Side-chain swaps in a minibinder against SecB

A phenylalanine near the target's C-terminus offered a large aromatic surface at a site otherwise built from a long strand, part of a helix and stretches of loop. The target was the preprotein translocase subunit SecB from Coprobacillus cateniformis, and its partner was a 66-residue minibinder. Nothing here was measured experimentally; all structures and binding effects were computed.

Target sequence: MLEYTIQDHEVIRNQFEVNQNNEHVNENLELDISGEIAVPTYDNNSNDIQVNIILTLGNDETRFKFLIETVTIISLLNQVSDIEQNCSDIAIQKTIETSNQILKIYNFNDITIPLPETASEIFES

Starting binder: GVERRSINMGKNKMFRAEIDGKIVFVIIYPDERPRAFFEPEKFTEEQLEQVRELYLAALAEWEAAQ

A model of the two together, with the target as the first chain:
């Protein structure tokens, strides 16, 4: 089981453009998540893992266009074999949470990016 | 030194629907089946059928893109 701490989580870039049309409709929003993970090698004095995430939601043709870039610093407390996937998932989850807080500040309370672990299992078979 | 690796989940499509005041999200991922996000215990059987229709439409779109 992975044990870790988040040493730091910072928003280094955020852009939000709003279309003034406020009608609520069923809408397809493009969600793009990308980034880079940096894992220390054996010759590094630090064991901290840095994950940079860029998340975009929407585009020029939707109610809004949202972009966030974060840096997350993770310290591992134990050894695991799949560090890259686990740390990427941690940073993505954190970035989604931060994105949702910013959306709420902009009064888009009806848009929440779901966390992957909250998916309903009713359709899995 | 550090070892760097790219993270790329590809372009996902996020659908938002409202069924009798309740919000449902369905996300189409490029390399796995769509997933639905809602609280099933808050929906009636008729409303769950509407969520199922949304999910099946997303699944059909995903399968066509494979």
């Amino acid at each position: 089981m992975l044990e870790y701490t988040i040493q730091d989580h910072e928003v280094i870039r955020n852009q939000f453009e709003v279309n003034q049309n406020n009608e609520h409709v069923n809408e397809n929003l493009e969600l793009d998540i990308s980034g880079e993970i940096a894992v220390p090698t054996y010759d590094n004095n630090s064991n901290d893992i840095q994950v940079n995430i860029i998340l975009t939601l929407g585009n020029d043709e939707t109610r809004f266009k949202f972009l966030i870039e974060t840096v997350t610093i993770i310290s591992l407390l134990n050894q695991v074999s799949d560090i890259e996937q686990n740390c990427s998932d941690i940073a993505i989850q954190k970035t989604i949470e931060t994105s949702n807080q910013i959306l709420k500040i902009y009064n888009f309370n009806d848009i929440t990016i779901p966390l992957p672990e909250t998916a309903s299992e009713i359709f899995e078979s | 030194g550090v070892e760097r690796r790219s993270i790329n989940m590809g372009k996902n499509k996020m659908f938002r629907a409202e069924i009798d005041g309740k919000i449902v999200f369905v996300i189409i991922y490029p390399d796995e089946r769509p997933r639905a996000f809602f609280e099933p215990e808050k929906f009636t059987e008729e409303q769950l059928e509407q969520v199922r229709e949304l999910y099946l439409a997303a699944l059909a779109e995903w399968e066509a893109a494979q």

In the starting model, the binder's first two strands made backbone hydrogen bonds along target L29 to T41. Its third and fourth strands lay against target D110 to S120, and its helix met the phenylalanine, target F123. Each trial changed the binder and was compared with the parent sequence, meaning the best design up to that point.

Trial 1. K11->S shortened a loop lysine that only grazed target L31 and D32. The swap was predicted to be neutral and was not kept. The serine hydrogen-bonded to target D32, apparently too modest a gain to matter.

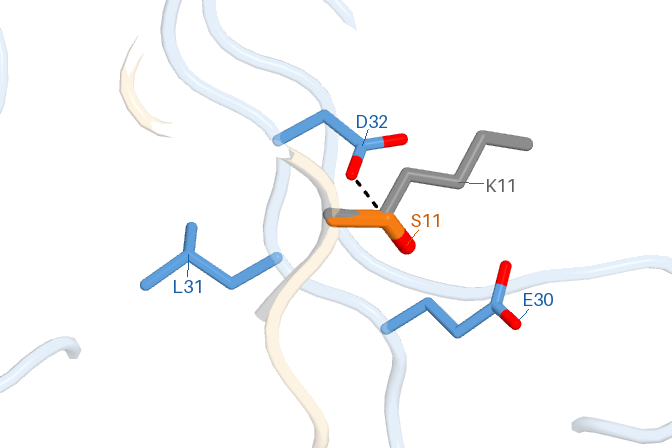
K11->S beside target E30, L31 and D32, with the old side chain gray, the new one orange and target residues blue. These views use one predicted model apiece and draw its polar contacts as dashes; the text goes by what most predictions agree on, which may be fewer bonds.

Trial 2. K13->P replaced a second-strand lysine that rested against target N28. Computed binding hardly moved, and the parent sequence stood. Proline only brushed target L29, while contacts elsewhere were both gained and lost, perhaps cancelling out.

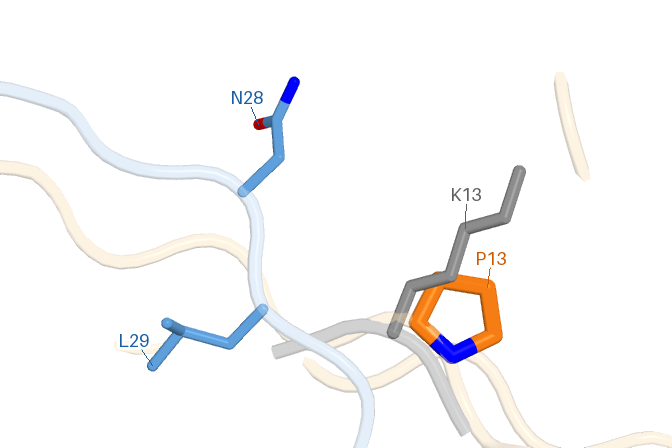
K13->P with target N28 and L29.

Trial 3. F25->Y added a hydroxyl to a third-strand ring lying against target I111 and P114. This was predicted to strengthen binding, and Y25 entered the parent sequence. The tyrosine contacted target T112 and P114 and hydrogen-bonded to the T112 backbone. It probably suited this loop because it could cover a proline and satisfy a polar backbone group at once.

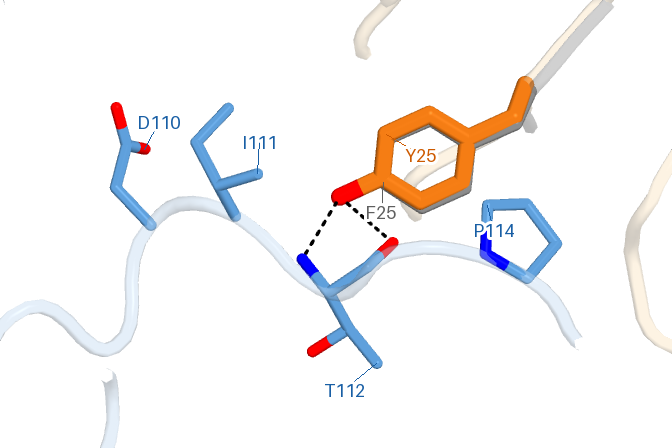
F25->Y with target D110, I111, T112 and P114.

Trial 4. R52->D reversed the charge of a helix residue that leaned on target F123. Computed binding went down, so arginine stayed. The aspartate scarcely reached the ring, and binder F38 lost contact with target I122, although binder P40 picked it up. Arginine's long side chain likely covered the aromatic surface better than a short carboxylate could.

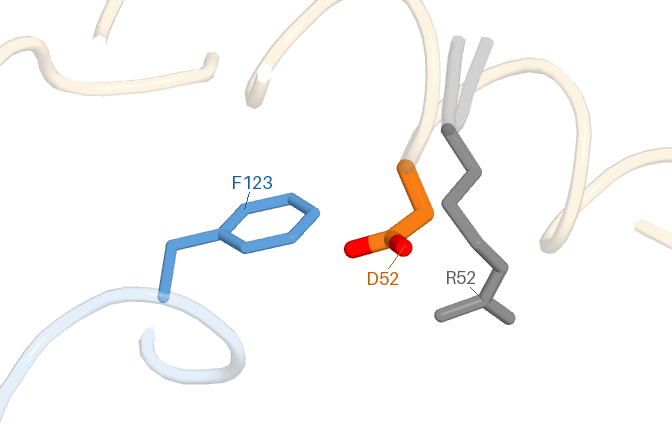
R52->D with target F123.

Trial 5. Y25->K put a flexible cation in place of the tyrosine on target T112 and P114. The swap was predicted to be deleterious and was dropped. Lysine still touched target P114 and hydrogen-bonded to both the backbone and side chain of T112, but no longer nestled against that threonine. Together with trial 3, this suggested that a ring and a donor together served better than either alone.

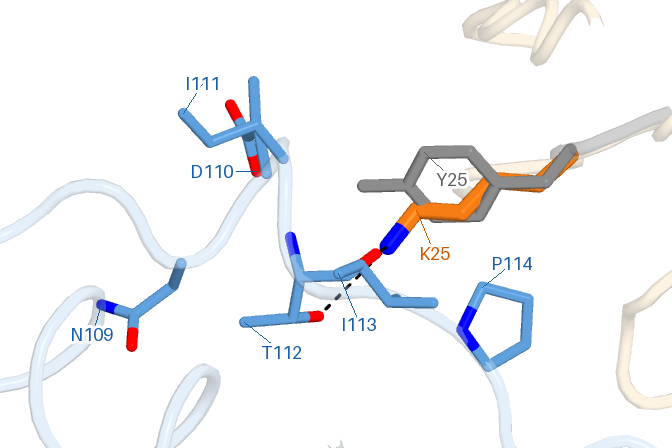
Y25->K along target N109 to P114.

Trial 6. N12->Q lengthened a second-strand residue that touched target L31 and bonded to its backbone through both main chain and side chain. Computed binding went up, and Q12 was carried forward. Glutamine kept the main-chain pairing and the packing but gave up the side-chain hydrogen bond, so the contacts did not explain the gain.

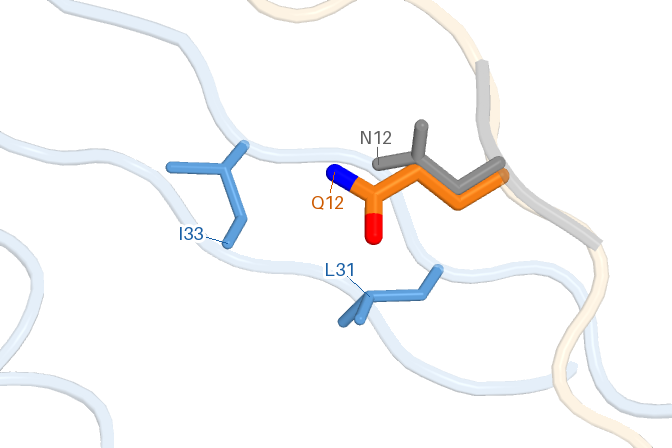
N12->Q with target L31 and I33.

Trial 7. F15->Y altered a second-strand ring that by then sat against target N26. Predicted binding was essentially unchanged, and the swap was set aside. The tyrosine lay against target N28 instead, with no hydrogen bond to the target to show for its hydroxyl.

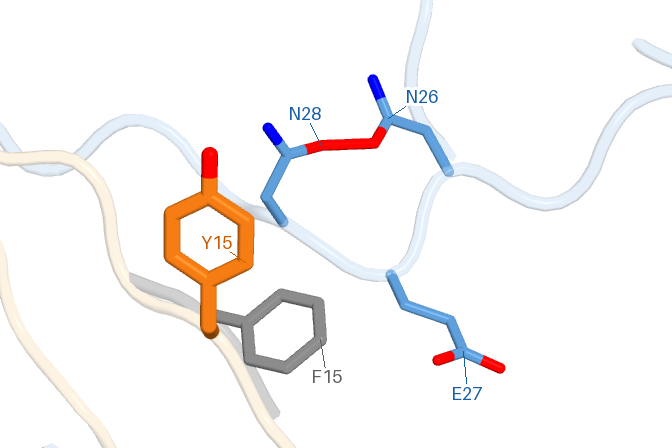
F15->Y with target N26, E27 and N28.

Trial 8. G1->A, I7->N and M9->F came together. Binder G1 had made backbone bonds to target T41, D43 and N44; I7 had lain against target G35, E36, I37 and S88; and M9 had touched target I33 and I92. The set was predicted to weaken binding greatly and was discarded. All three positions kept their main-chain pairing, but A1 lost the bond to target D43, N7 lost all of the isoleucine's packing, and F9 added contacts with target S34 and S88. A polar amide between the target's strand and helix was a plausible cause, though this trial could not separate the swaps.

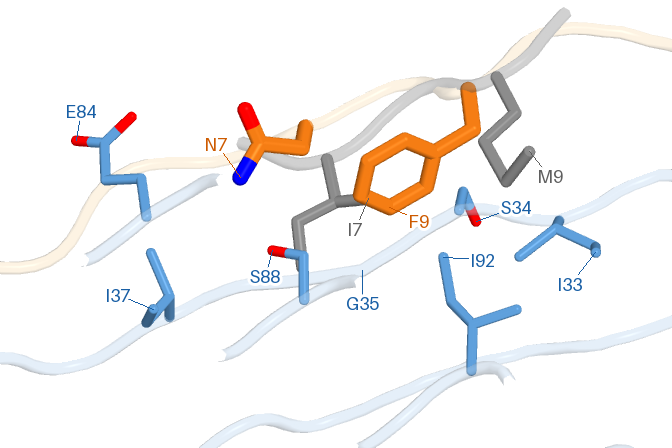
I7->N and M9->F with target I33, S34, G35, I37, S88 and I92.

Trial 9. R5->Y replaced a first-strand arginine that paired with the backbone of target I37 and formed a salt bridge with target E84. The predicted effect was neutral, leaving R5 in place. Tyrosine kept the pairing, hydrogen-bonded to target E84 and added packing against I37 and V39, which may have offset the lost ion pair.

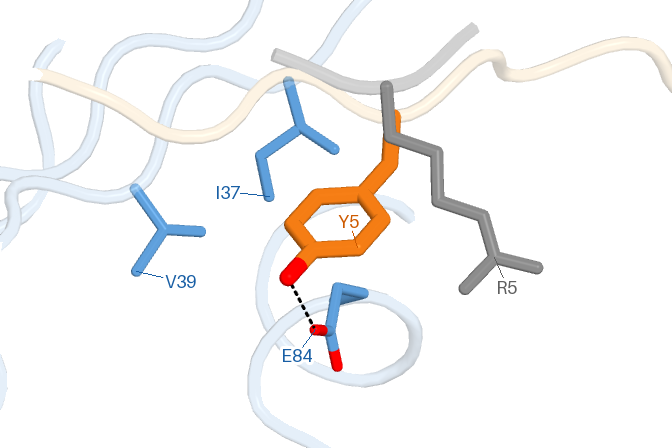
R5->Y with target I37, V39 and E84.

Trial 10. S6->D introduced an acid where serine had made only glancing contact with target G35 and E36. Computed binding stayed level, and serine was retained. The aspartate sat near the like charge of target E36, but solvent may have screened the repulsion.

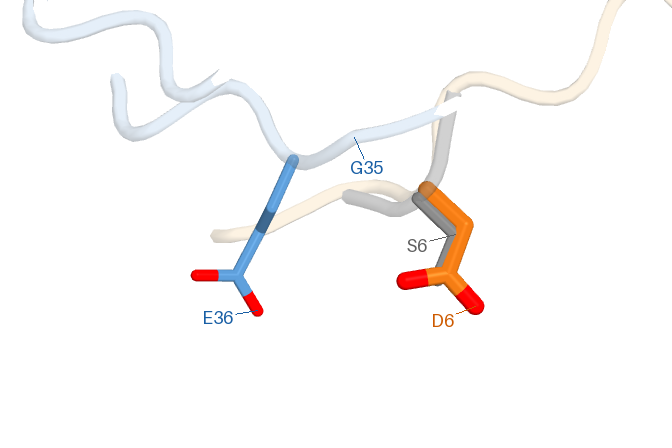
S6->D with target G35 and E36.

Trial 11. F15->Y returned, with R16->K and V51->A. Binder F15 had touched target N26, R16 had paired with target E27 and hydrogen-bonded to the D110 backbone, and V51 in the helix had met target F123. The combination was predicted to be beneficial and became the parent sequence. Y15 shifted to target N28, and A51 still reached target F123. K16 kept both hydrogen bonds and made a salt bridge with target D110, despite lying near target R63, while binder E18 gained contacts with target V25 and N26. Since F15->Y alone had been neutral, the gain probably involved one or both of the other swaps, but neither was tested singly.

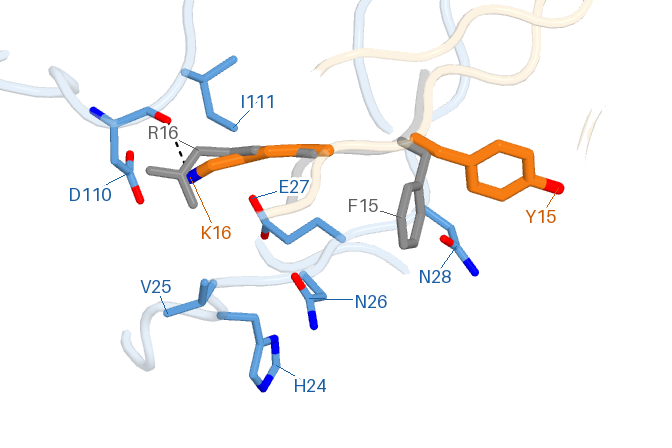
R16->K and F15->Y with target H24 to N28, D110 and I111.

Trial 12. R35->F removed a fourth-strand arginine that touched target A119 and formed an ion pair with target E124. Computed binding fell, and the swap was rejected. Phenylalanine kept the alanine contact but could not pair with the acid. That loss was the likely cost, even though binder R33 took up a salt bridge with target E124.

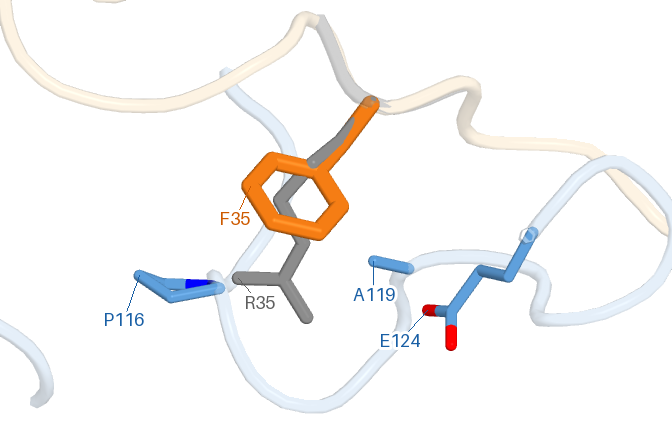
R35->F with target P116, A119 and E124.

Trial 13. I7->S changed only the isoleucine seated against target G35, E36, I37 and S88. Computed binding dropped sharply, so I7 remained. Like asparagine in trial 8, serine preserved the backbone bond to target G35 but lost the packing, and the salt bridge from binder R4 to target E36 again disappeared. Strand pairing here seemed to need the support of a sizeable hydrophobic side chain.

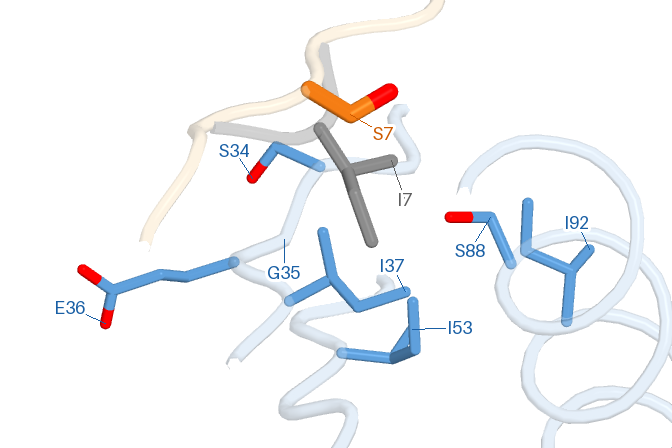
I7->S with target G35, E36, I37, I53, S88 and I92.

Trial 14. V2->F, E3->N and Y15->H were combined. Binder V2 had rested on target A38 and P40, E3 had paired with target V39 and touched T41 near the like charge of E84, and Y15 had met target N28. Together they were predicted to be neutral, and none was kept. F2 added contact with target V39, H15 added a hydrogen bond to target N28, and N3 shed both the threonine contact and the close approach of like charges. These changes may have been small or may have balanced.

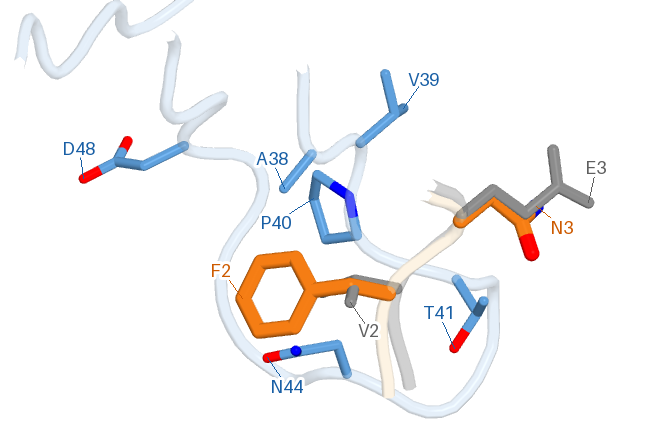
V2->F and E3->N with target A38, V39, P40 and T41.

Trial 15. Y15->W, A36->L and Y55->W enlarged three side chains. Binder Y15 had touched target N28, A36 had paired with the backbone of target S120, and Y55 had lain against target F123. The variant was predicted to weaken binding and was not adopted. Those contacts survived and L36 also reached target F123, but binder K16 lost its pairing with target E27 and its salt bridge with D110. The added bulk may have shifted the fit, though no single swap could be blamed.

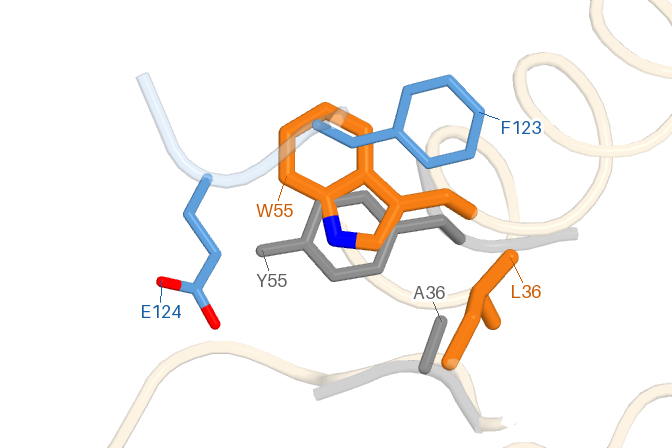
A36->L and Y55->W with target F123 and E124.

Trial 16. F37->L replaced the fourth-strand ring that spanned target P114, P116, T118 and A119. This was predicted to be strongly deleterious, and F37 stayed. Leucine reached only target P114 and T118, and binder K16 lost the same contacts as in trial 15. Aromatic faces stack well on prolines, and the smaller aliphatic group probably could not bridge both.

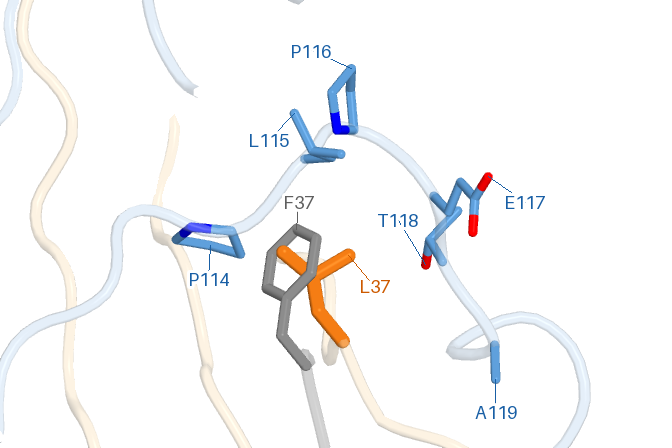
F37->L along target P114 to A119.

Trial 17. A36->S, F38->L and L48->Y all lay near the target's tail. Binder A36 had paired with target S120, the loop residue F38 had covered target S120, I122 and F123, and L48 in the helix had just grazed the latter two. Computed binding went down steeply, and the parent sequence was kept. The variant could not be placed reliably on the target, so its contacts were unknown. Loss of the F38 ring was one possible cause.

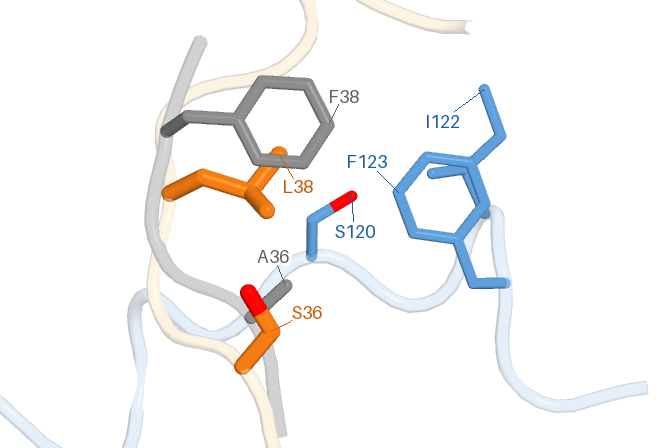
F38->L and A36->S, laid onto the parent sequence's pose, with target S120, I122 and F123.

The best design was the one from trial 11, carrying N12->Q, F15->Y, R16->K, F25->Y and V51->A. It was predicted to bind far better than the starting binder, and its interface was modelled with confidence.

Final binder: GVERRSINMGKQKMYKAEIDGKIVYVIIYPDERPRAFFEPEKFTEEQLEQARELYLAALAEWEAAQ

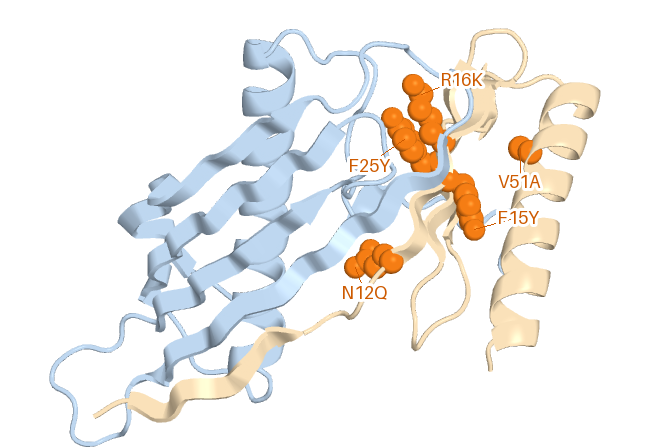
The final complex, with the target pale blue, the binder pale orange and side chains that differ from the start as orange spheres.

Overall, the predictions favored a binder that paired its backbone along target E27 to T41 while covering the target's C-terminal stretch. The clearest side-chain preferences were for hydrophobic I7 between the target's strand and helix, aromatic F37 across target P114 and P116, and Y25, with both a ring and a donor, at target T112 and P114. They also favored long, basic side chains at binder 35 and 52, facing target E124 and F123 respectively, and glutamine at binder 12 for reasons that remained unclear. Support for binder Y15, K16, F38 and A51 came only from grouped swaps, while positions 5, 6, 11 and 13 tolerated the changes tried. The predictions argued against small polar residues at binder 7, loss of the ring at 25 or 37, loss of the charge at 35, a short acid at 52, and enlarging 15, 36 and 55 together.